Antibody Fv variants against an N-acetyltransferase

This site on an N-acetyltransferase asks a binder to cover aromatic side chains while accommodating the charged groups around them. Its strands are rich in glutamate, mixed with lysine and arginine, and burying such charges without a partner is generally costly.

Target: MSRDQKRKLMKPRRPETEKSSISIRKYLKPGDIGMVIHLHGVVYSEEQGWDETFDGYVAGPIARFATSRSERERIWIVEVEKAGEGRVVGSAAVVKASEEEAQLRWLLLAPEVRGLGLGRRLAEEAVEFSRSVGYPSIFLWTVRGLEAAESLYESLGFEETEEKTSEIWGGVVTEVRYDLKL

Starting design: VH: EVQLLESGGGLVQPGGSLRLSCAASGFIVGEAEMSWVRQAPGKGLEWVSSIAPVTTSAYYADSVKGRFTISRDNSKNTLYLQMNSLRAEDTAVYYCARGGSGGNGGIELEGVWGQGTTVTVSS VL: QAVLTQPASLSASPGASASLTCTLRSGISVGKYAIYWYQQKPGSPPQYLLRYFLDFSKQQGSGVPSRFSGSKDASANAGILLISGLQSEDEADYYCMISHDGGYVFGGGTKLTVL

A model of the two together, with the target as the first chain:
Amino acid sequence: MSRDQKRKLMKPRRPETEKSSISIRKYLKPGDIGMVIHLHGVVYSEEQGWDETFDGYVAGPIARFATSRSERERIWIVEVEKAGEGRVVGSAAVVKASEEEAQLRWLLLAPEVRGLGLGRRLAEEAVEFSRSVGYPSIFLWTVRGLEAAESLYESLGFEETEEKTSEIWGGVVTEVRYDLKL
Amino acid sequence: EVQLLESGGGLVQPGGSLRLSCAASGFIVGEAEMSWVRQAPGKGLEWVSSIAPVTTSAYYADSVKGRFTISRDNSKNTLYLQMNSLRAEDTAVYYCARGGSGGNGGIELEGVWGQGTTVTVSS
Amino acid sequence: QAVLTQPASLSASPGASASLTCTLRSGISVGKYAIYWYQQKPGSPPQYLLRYFLDFSKQQGSGVPSRFSGSKDASANAGILLISGLQSEDEADYYCMISHDGGYVFGGGTKLTVL
């Protein structure tokens, strides 16, 4: 088993055992957008084998979000701070899809911070924010086979409503839409 | 304001070729699923082809597969349909349409359609 | 057999309601599809009206009046477009569409006449 395969199977460590802290910011700092794009590209390349076109798929929409987001939209940035230096290790965002629909986008955690309940916390905060700013519903698109993500959304009451299979990101991908009434 | 404007239609003989263009403004064509839909005279709508956001992945109706190629040029914010080996049954108004905005799986043909460009295949 | 079947025509009076059906072919279930609806007036491109999957998973097109609504009739295996409070401007062709077999499939269209 290669070092890369072993790394994919390694469980995330708890923050307290490394004398580091995890925080969730609700604002952007210089470089954050680039790091979110980077994390999406690298993590999904390693875990799903997707190619470099996925970086572009994320980069366009997130760049516009960063420069034009409204009070009905929000981003969360997960940061690990160690020895006074912070590193972006995760994200989530609520984007306005229409006056009636929020969209949960860019929910991702780097492997080293998984298993700490952070994914659920981000999704719950996104749902509650969307309710608080008046959306009657929230949806997301994910990929069939991302079992942890699918299980998380189902546990929050999302229901699968659509799917689309296409050849993208260097493979055959089935995208799945989940919706939640707020 | 989002707009789509098709051009490049015309009269062509069976077996000929045409390239249709769809100039987009008010959004980035490479970030949405884009589609061609046609309508033969007096007939209903027929989906022709779609191209996925960002990538060159494309899908075609069986009736045009192997003869038509959808593409885009992001530097010109323009969608194309290259039509080869044209047949009389390809005679139609050709519309371009944008898929759902802001999502990974833009599978709906929402909101924005062009005005159409007419292709007539006749000897 | 056609994947989607729509009646060729339907007539209704101003102020009344029209219920337009989009029936899926035997072997595919309306419960598994979002139904997209489009309006086309003579000489004009189609315009998106709405999408309906479930009451909490639906979308109204920008600027489309609330008197246009979607639903499903599971027993008829059909999507439904309801137009209430009919106005003369609603006279048009109406198409349904689904994502099916890696592409999009339109119904044959219904010409709505408002008499």
């Amino acid at each position: 088993m290669s070092r890369d395969q072993k790394r994919k199977l390694m469980k995330p460590r708890r923050p307290e055992t490394e004398k580091s802290s995890i925080s969730i910011r609700k604002y952007l700092k210089p470089g954050d957008i680039g790091m979110v794009i980077h994390l999406h590209g690298v993590v999904y390349s390693e875990e799903q084998g997707w190619d470099e076109t996925f970086d572009g798929y994320v980069a366009g929409p997130i760049a516009r979000f960063a420069t034009s987001r409204s009070e009905r939209e929000r981003i969360w940035i997960v940061e690990v701070e160690k020895a006074g230096e912070g590193r972006v290790v995760g994200s989530a965002a609520v984007v306005k899809a229409s006056e009636e629909e929020a969209q949960l986008r860019w929910l991702l955690l780097a492997p080293e911070v998984r298993g700490l309940g952070l994914g659920r916390r981000l999704a719950e905060e996104a749902v509650e924010f969307s309710r608080s700013v008046g959306y009657p519903s929230i949806f997301l698109w994910t990929v069939r086979g991302l079992e942890a993500a699918e299980s998380l959304y189902e546990s929050l009451g999302f229901e699968e409503t659509e799917e689309k299979t296409s050849e993208i990101w260097g493979g055959v991908v089935t995208e799945v839409r989940y919706d939640l009434k707020l | 304001e989002v707009q789509l404007l098709e051009s490049g239609g015309g009269l062509v003989q069976p077996g000929g070729s045409l390239r249709l263009s769809c100039a987009a403004s008010g959004f980035i064509v490479g970030e949405a699923e884009m589609s061609w839909v046609r309508q033969a005279p007096g007939k209903g709508l027929e989906w022709v082809s779609s191209i996925a956001p960002v990538t060159t992945s494309a899908y075609y109706a069986d009736s045009v597969k192997g003869r038509f190629t959808i593409s885009r040029d992001n530097s010109k914010n323009t969608l194309y349909l290259q039509m080869n080996s044209l047949r009389a049954e390809d005679t139609a108004v050709y519309y371009c349409a944008r898929g759902g905005s802001g999502g990974n799986g833009g599978i709906e043909l929402e909101g924005v359609w062009g005005q159409g460009t007419t292709v007539t295949v006749s000897s | 057999q056609a994947v989607l079947t729509q009646p060729a025509s339907l007539s209704a009076s101003p102020g009344a309601s029209a219920s337009l059906t989009c029936t899926l072919r035997s072997g595919i279930s309306v419960g598994k599809y979002a139904i997209y609806w489009y309006q086309q007036k003579p000489g004009s491109p189609p315009q998106y009206l709405l999408r309906y999957f479930l009451d909490f998973s639906k979308q109204q097109g920008s600027g489309v009046p609330s008197r246009f609504s979607g639903s499903k009739d599971a027993s008829a295996n059909a999507g439904i477009l309801l137009i209430s409070g009919l106005q003369s401007e609603d006279e048009a062709d109406y198409y349904c569409m689904i994502s099916h077999d890696g592409g999009y499939v339109f119904g044959g269209g219904t010409k709505l006449t408002v008499l």

All structures and outcomes here come from computation, not from experiment. HC and LC mark the binder's heavy and light chains, residues without a prefix belong to the target, and numbering is sequential along each chain.

At the start, HC E31 and HC E33 form salt bridges with R64 and K164. CDR-H2 rests against the helical residues T53, G56 and Y57, while CDR-H3 reaches W141. The LC covers the strands around E162 and D179.

1. The first variant changes N to H at HC position 104 in CDR-H3 and S to Y at LC position 99 in CDR-L3. The asparagine lies against W141, and the serine has no stable contact. Predicted binding is greatly improved, and both changes are carried forward. HC H104 meets Y57, W169 and E175, with a hydrogen bond from its backbone to Y57. LC Y99 lies along K164 and bonds to the T165 backbone, while HC Y59 leaves S166. The two rings probably cover more surface, but their contributions cannot be separated.

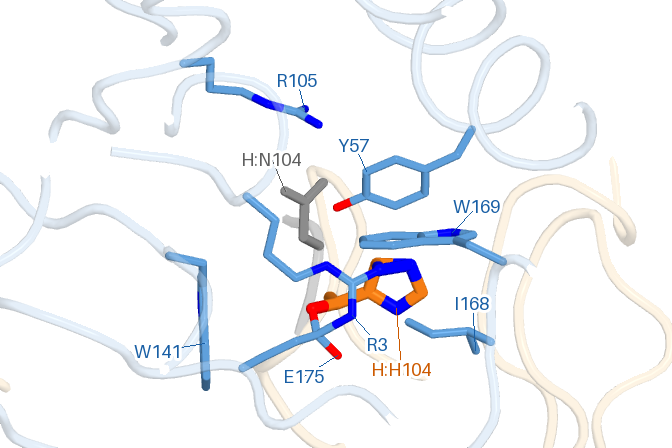
N to H at HC position 104 is shown near Y57, W141, W169 and E175, with the old side chain gray, the new one orange and target residues blue. Here and below, any dashes link polar atoms that lie close in one sampled model; the text counts only contacts that most of the models share.

2. E changes to H at HC position 31 in CDR-H1, where the glutamate touches G60 and pairs with R64. This variant comes out behind the best design so far in the prediction and is dropped. Histidine hydrogen-bonds to R64, but the salt bridge and G60 contact disappear, as does the backbone bond from HC H104 to Y57. A mostly neutral ring is probably a poorer partner for arginine than a carboxylate.

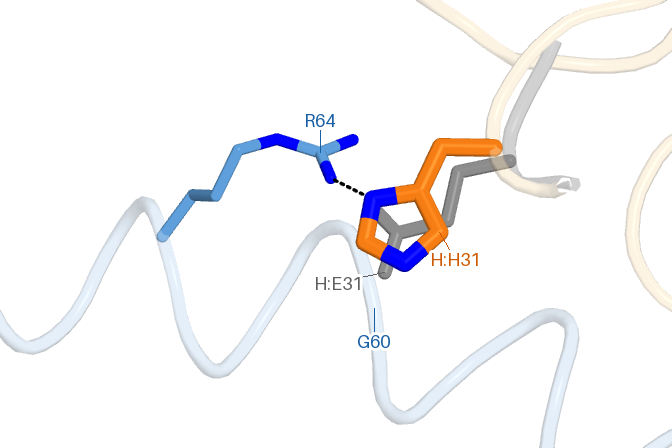
E to H at HC position 31 is shown with G60 and R64.

3. R changes to Y at LC position 51, a framework site whose arginine forms a salt bridge with E162 close to the like charge of R177. Predicted affinity falls sharply, so arginine stays. The variant cannot be placed reliably on the target. Pairing with E162 appears to outweigh any repulsion from R177.

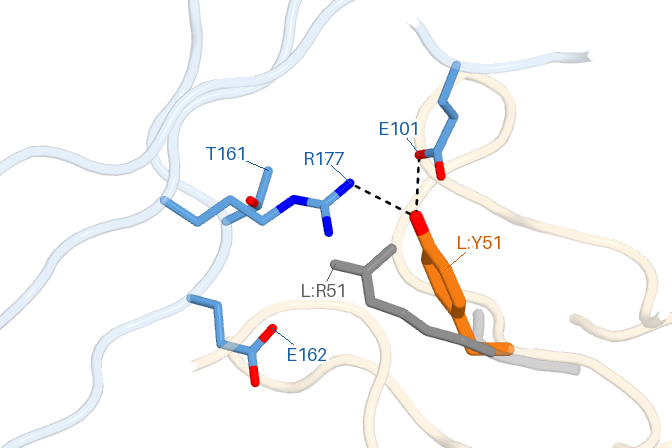
R to Y at LC position 51 is shown with T161, E162 and R177.

4. This variant combines H to M at HC position 104 with K to V at LC position 58 in CDR-L2. The histidine contacts Y57, W169 and E175, whereas the lysine only grazes E101. Predicted binding is reduced, and neither change is kept. Methionine retains Y57 and W169 but trades E175 for W141, and valine finds no lasting partner. LC R51 gains hydrogen bonds to T161, and LC Y36 settles against E162, so the contacts do not readily explain the decline.

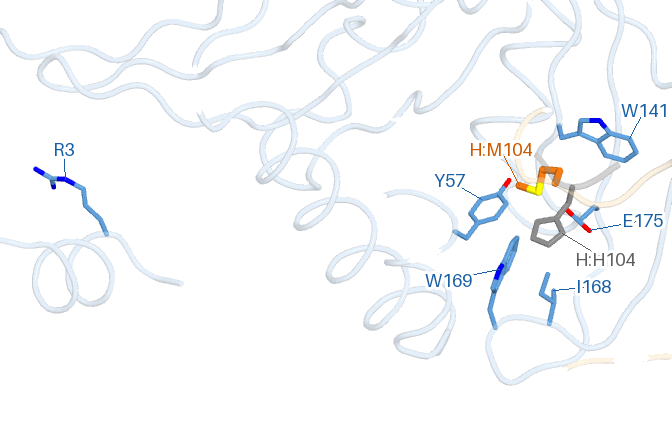
H to M at HC position 104 is shown among Y57, W141, W169 and E175.

5. Y changes to N at LC position 36 in CDR-L1, where the tyrosine at this stage only brushes E162. Predicted binding is essentially unchanged, and tyrosine is retained. Asparagine makes no persistent contact, suggesting that the ring contributes little in this design.

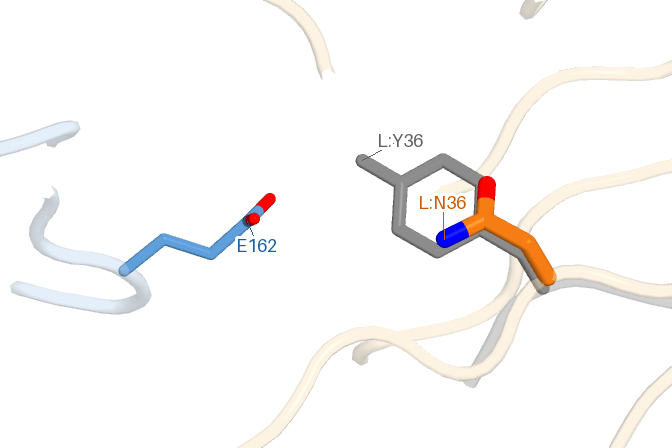
Y to N at LC position 36 is shown beside E162.

6. F changes to H at LC position 53 in CDR-L2, replacing a ring that rests on T161. Predicted affinity falls, and the change is set aside. Histidine still touches T161 and adds a hydrogen bond to its backbone, but HC H104 loses its backbone bond to Y57. The new bond may not repay the cost of removing water from a more polar ring.

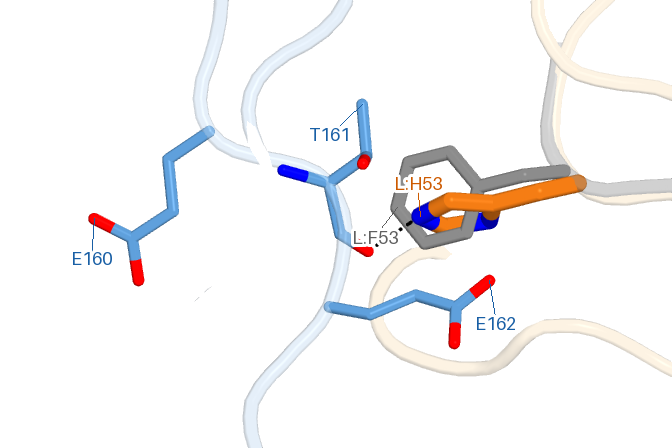
F to H at LC position 53 is shown with E160, T161 and E162.

7. K changes to H at LC position 58, which has only marginal contact with E101. The variant comes out behind in the prediction, so lysine remains. Histidine is similarly peripheral, but the salt bridge between LC R51 and E162 is lost, suggesting an indirect effect.

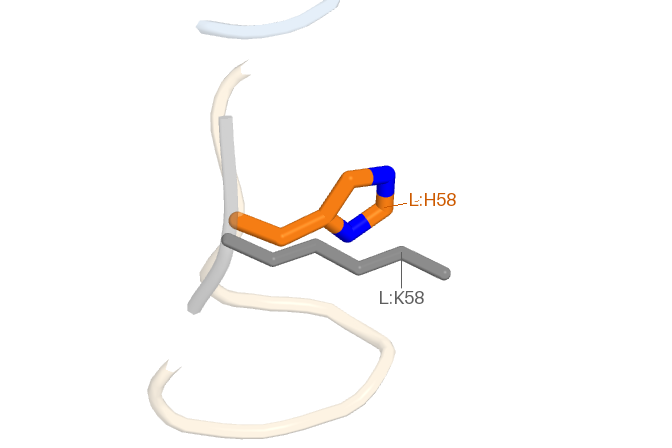
K to H at LC position 58 is shown, with no target residue near enough to draw.

8. Three changes come together: H to V at HC position 104, K to Y at LC position 32 in CDR-L1, and F to N at LC position 53. The histidine engages Y57, W169 and E175, the lysine skims T161, and the phenylalanine lies against T161. Predicted binding is greatly reduced, and none is kept. Valine touches W141, W169 and E175 but not Y57, tyrosine has no stable partner, and asparagine contacts T161 and bonds to its backbone. Losing the Y57 contact and the phenyl ring could both matter.

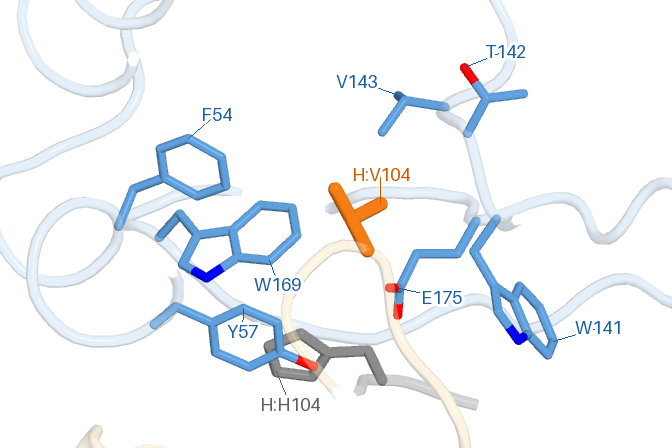
H to V at HC position 104 is shown near Y57, W141, W169 and E175, with the old binder laid onto the new pose.

9. Within CDR-H3, S changes to I at HC position 101, G to M at HC position 103, and H back to N at HC position 104. The serine has no consistent contact, the glycine grazes Y57 and R105, and the histidine meets Y57, W169 and E175. Predicted affinity rises, making this the best design so far. HC I101 fits against W141 and K164, and HC M103 against W141, W169 and E175. Their backbones hydrogen-bond to K164 and E175, respectively, while HC N104 stays against Y57. The nonpolar side chains plausibly cover the tryptophans better, with methionine taking over part of the histidine's role, though no single change can be credited.

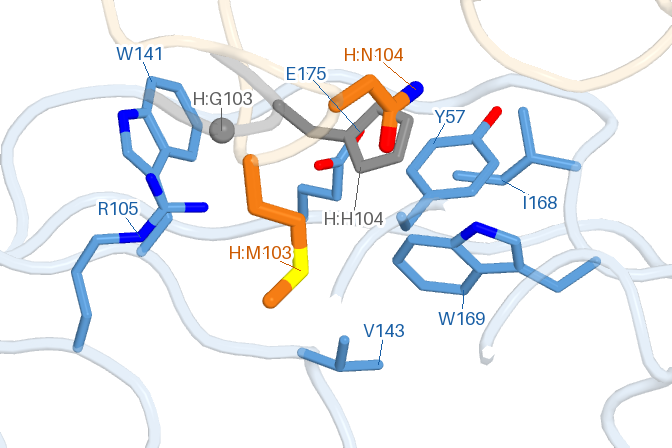
H to N at HC position 104 and G to M at HC position 103 are shown with Y57, W141, W169 and E175.

10. R to N at LC position 51 is paired with K to T at LC position 58. The arginine bridges to E162, and the lysine lightly touches E101. The variant comes out far behind in the prediction and is discarded. No dependable binding arrangement emerges. Loss of the salt bridge is a likely cause, although the threonine may contribute.

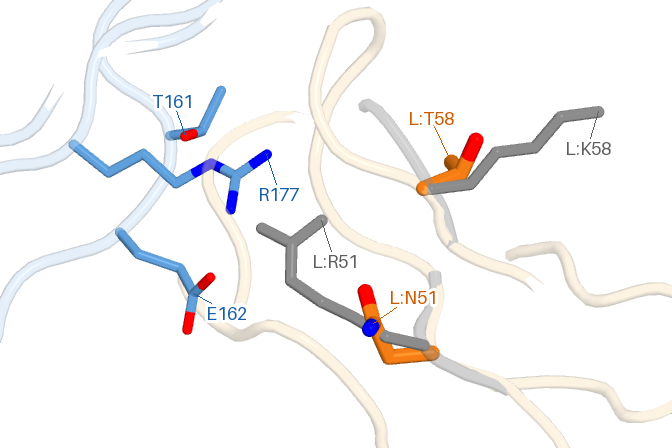
R to N at LC position 51 and K to T at LC position 58 are shown with T161, E162 and R177, with the variant laid onto the earlier design's pose.

11. E changes to F at HC position 110, a CDR-H3 site without steady contact with the target. Predicted binding is improved, and the change is carried forward. Phenylalanine makes no lasting contact either, and LC Y99 loses its bond to T165, so the contacts do not explain the gain. An effect on loop shape, or less negative charge facing an acidic site, is possible.

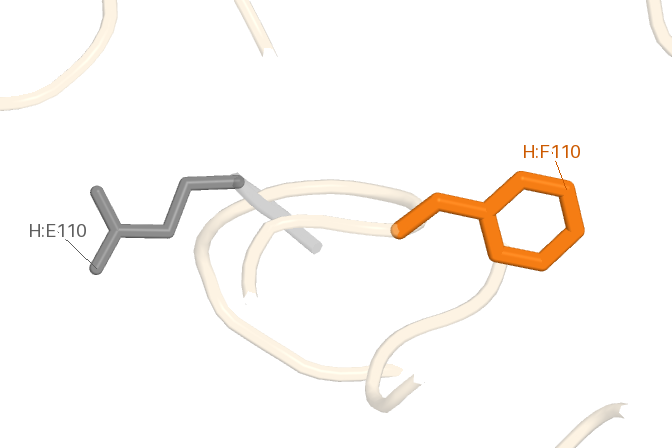
E to F at HC position 110 is shown with the old binder laid onto the new pose and no target residue near enough to draw.

12. P changes to E at HC position 53 in CDR-H2, and F to R at LC position 56 in CDR-L2. The proline rests on Y57, while the phenylalanine covers D179, L180 and K181 and bonds through its backbone to S137. Predicted affinity falls steeply, and both changes are dropped. Glutamate still touches Y57, and arginine contacts K181 and forms a salt bridge with E159. LC S57 loses its hydrogen bond to D179, though other LC residues gain contacts with E101, E160 and E162. Placing charges at two sites of nonpolar packing may cost more than the new interactions return.

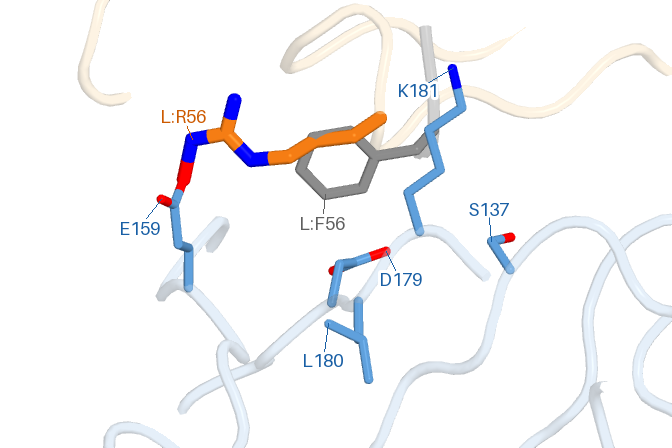
F to R at LC position 56 is shown with S137, E159, D179, L180 and K181.

13. This variant changes S to D at HC position 57 in CDR-H2, Y to F at LC position 36, and F to V at LC position 53. The serine hydrogen-bonds to the E167 backbone, the tyrosine now bonds to E162, and the phenylalanine lies on T161. Predicted binding is much reduced, and none is adopted. The modelled complex is too uncertain to assign contacts. An acid near E167, a missing hydroxyl and a smaller side chain at T161 could each contribute.

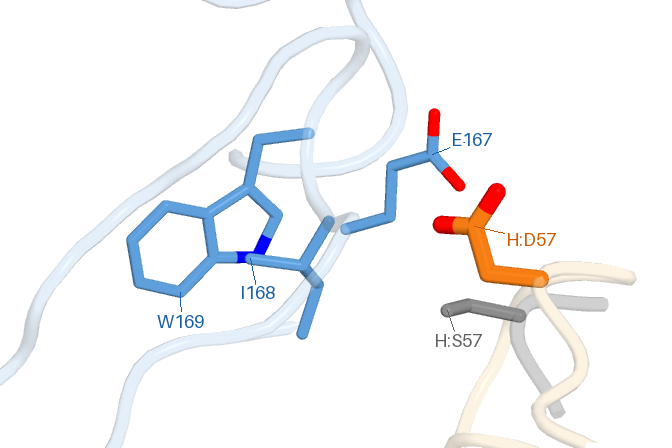
S to D at HC position 57 is shown with E167, I168 and W169.

14. G to N at HC position 102 in CDR-H3 accompanies R to N at LC position 51. The glycine just reaches W141 and E175, and the arginine pairs with E162. In the prediction this variant comes out far behind, and it is not kept. As with the other replacements of LC R51, no reliable placement is found. This again suggests a need for the salt bridge, and leaves the effect of the HC change unresolved.

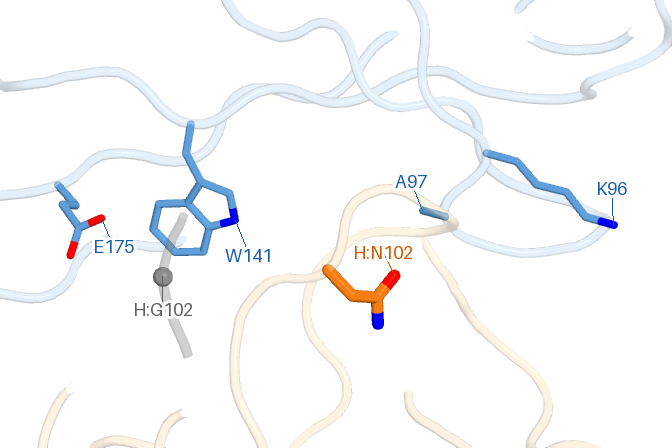
G to N at HC position 102 is shown near W141 and E175, with the variant laid onto the earlier design's pose.

The best design overall is variant 11, whose predicted binding is greatly improved over the start. It carries S to I at HC position 101, G to M at HC position 103, E to F at HC position 110 and S to Y at LC position 99, and its interface is modelled with confidence.

Final design: VH: EVQLLESGGGLVQPGGSLRLSCAASGFIVGEAEMSWVRQAPGKGLEWVSSIAPVTTSAYYADSVKGRFTISRDNSKNTLYLQMNSLRAEDTAVYYCARGGIGMNGGIELFGVWGQGTTVTVSS VL: QAVLTQPASLSASPGASASLTCTLRSGISVGKYAIYWYQQKPGSPPQYLLRYFLDFSKQQGSGVPSRFSGSKDASANAGILLISGLQSEDEADYYCMIYHDGGYVFGGGTKLTVL

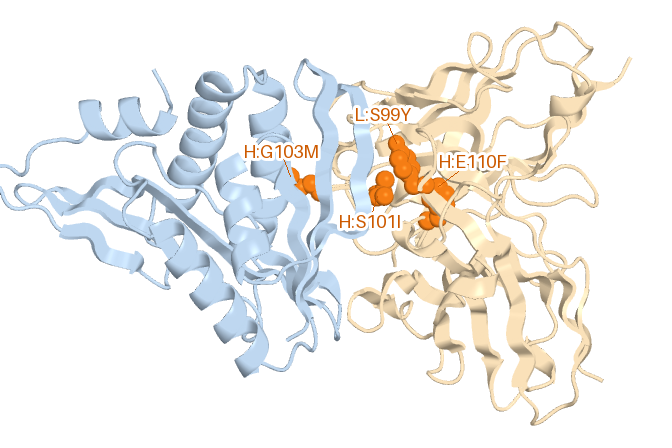
The whole final complex is shown with the target pale blue, the binder pale orange and the side chains that differ from the start as orange spheres.

The predictions favor a binder that pairs with the site's charges and covers its aromatic patch. The clearest preferences are arginine at LC 51 for E162, glutamate at HC 31 for R64, and phenylalanine at LC 53 against T161. Combined changes support nonpolar side chains at HC 101 and HC 103 over the W141 and W169 patch, tyrosine at LC 99 along K164, and phenylalanine at LC 56 across D179 to K181. In the best design, HC E33 also pairs with K164, HC S57 bonds to the E167 backbone, and HC N104 bonds to R105 and the Y57 backbone. Phenylalanine at HC 110 and lysine at LC 58 are favored despite little or no direct contact. The predictions argue against removing the salt bridges to E162 and R64, making LC 53 polar even for an added hydrogen bond, and placing charges at HC 53 and LC 56 together.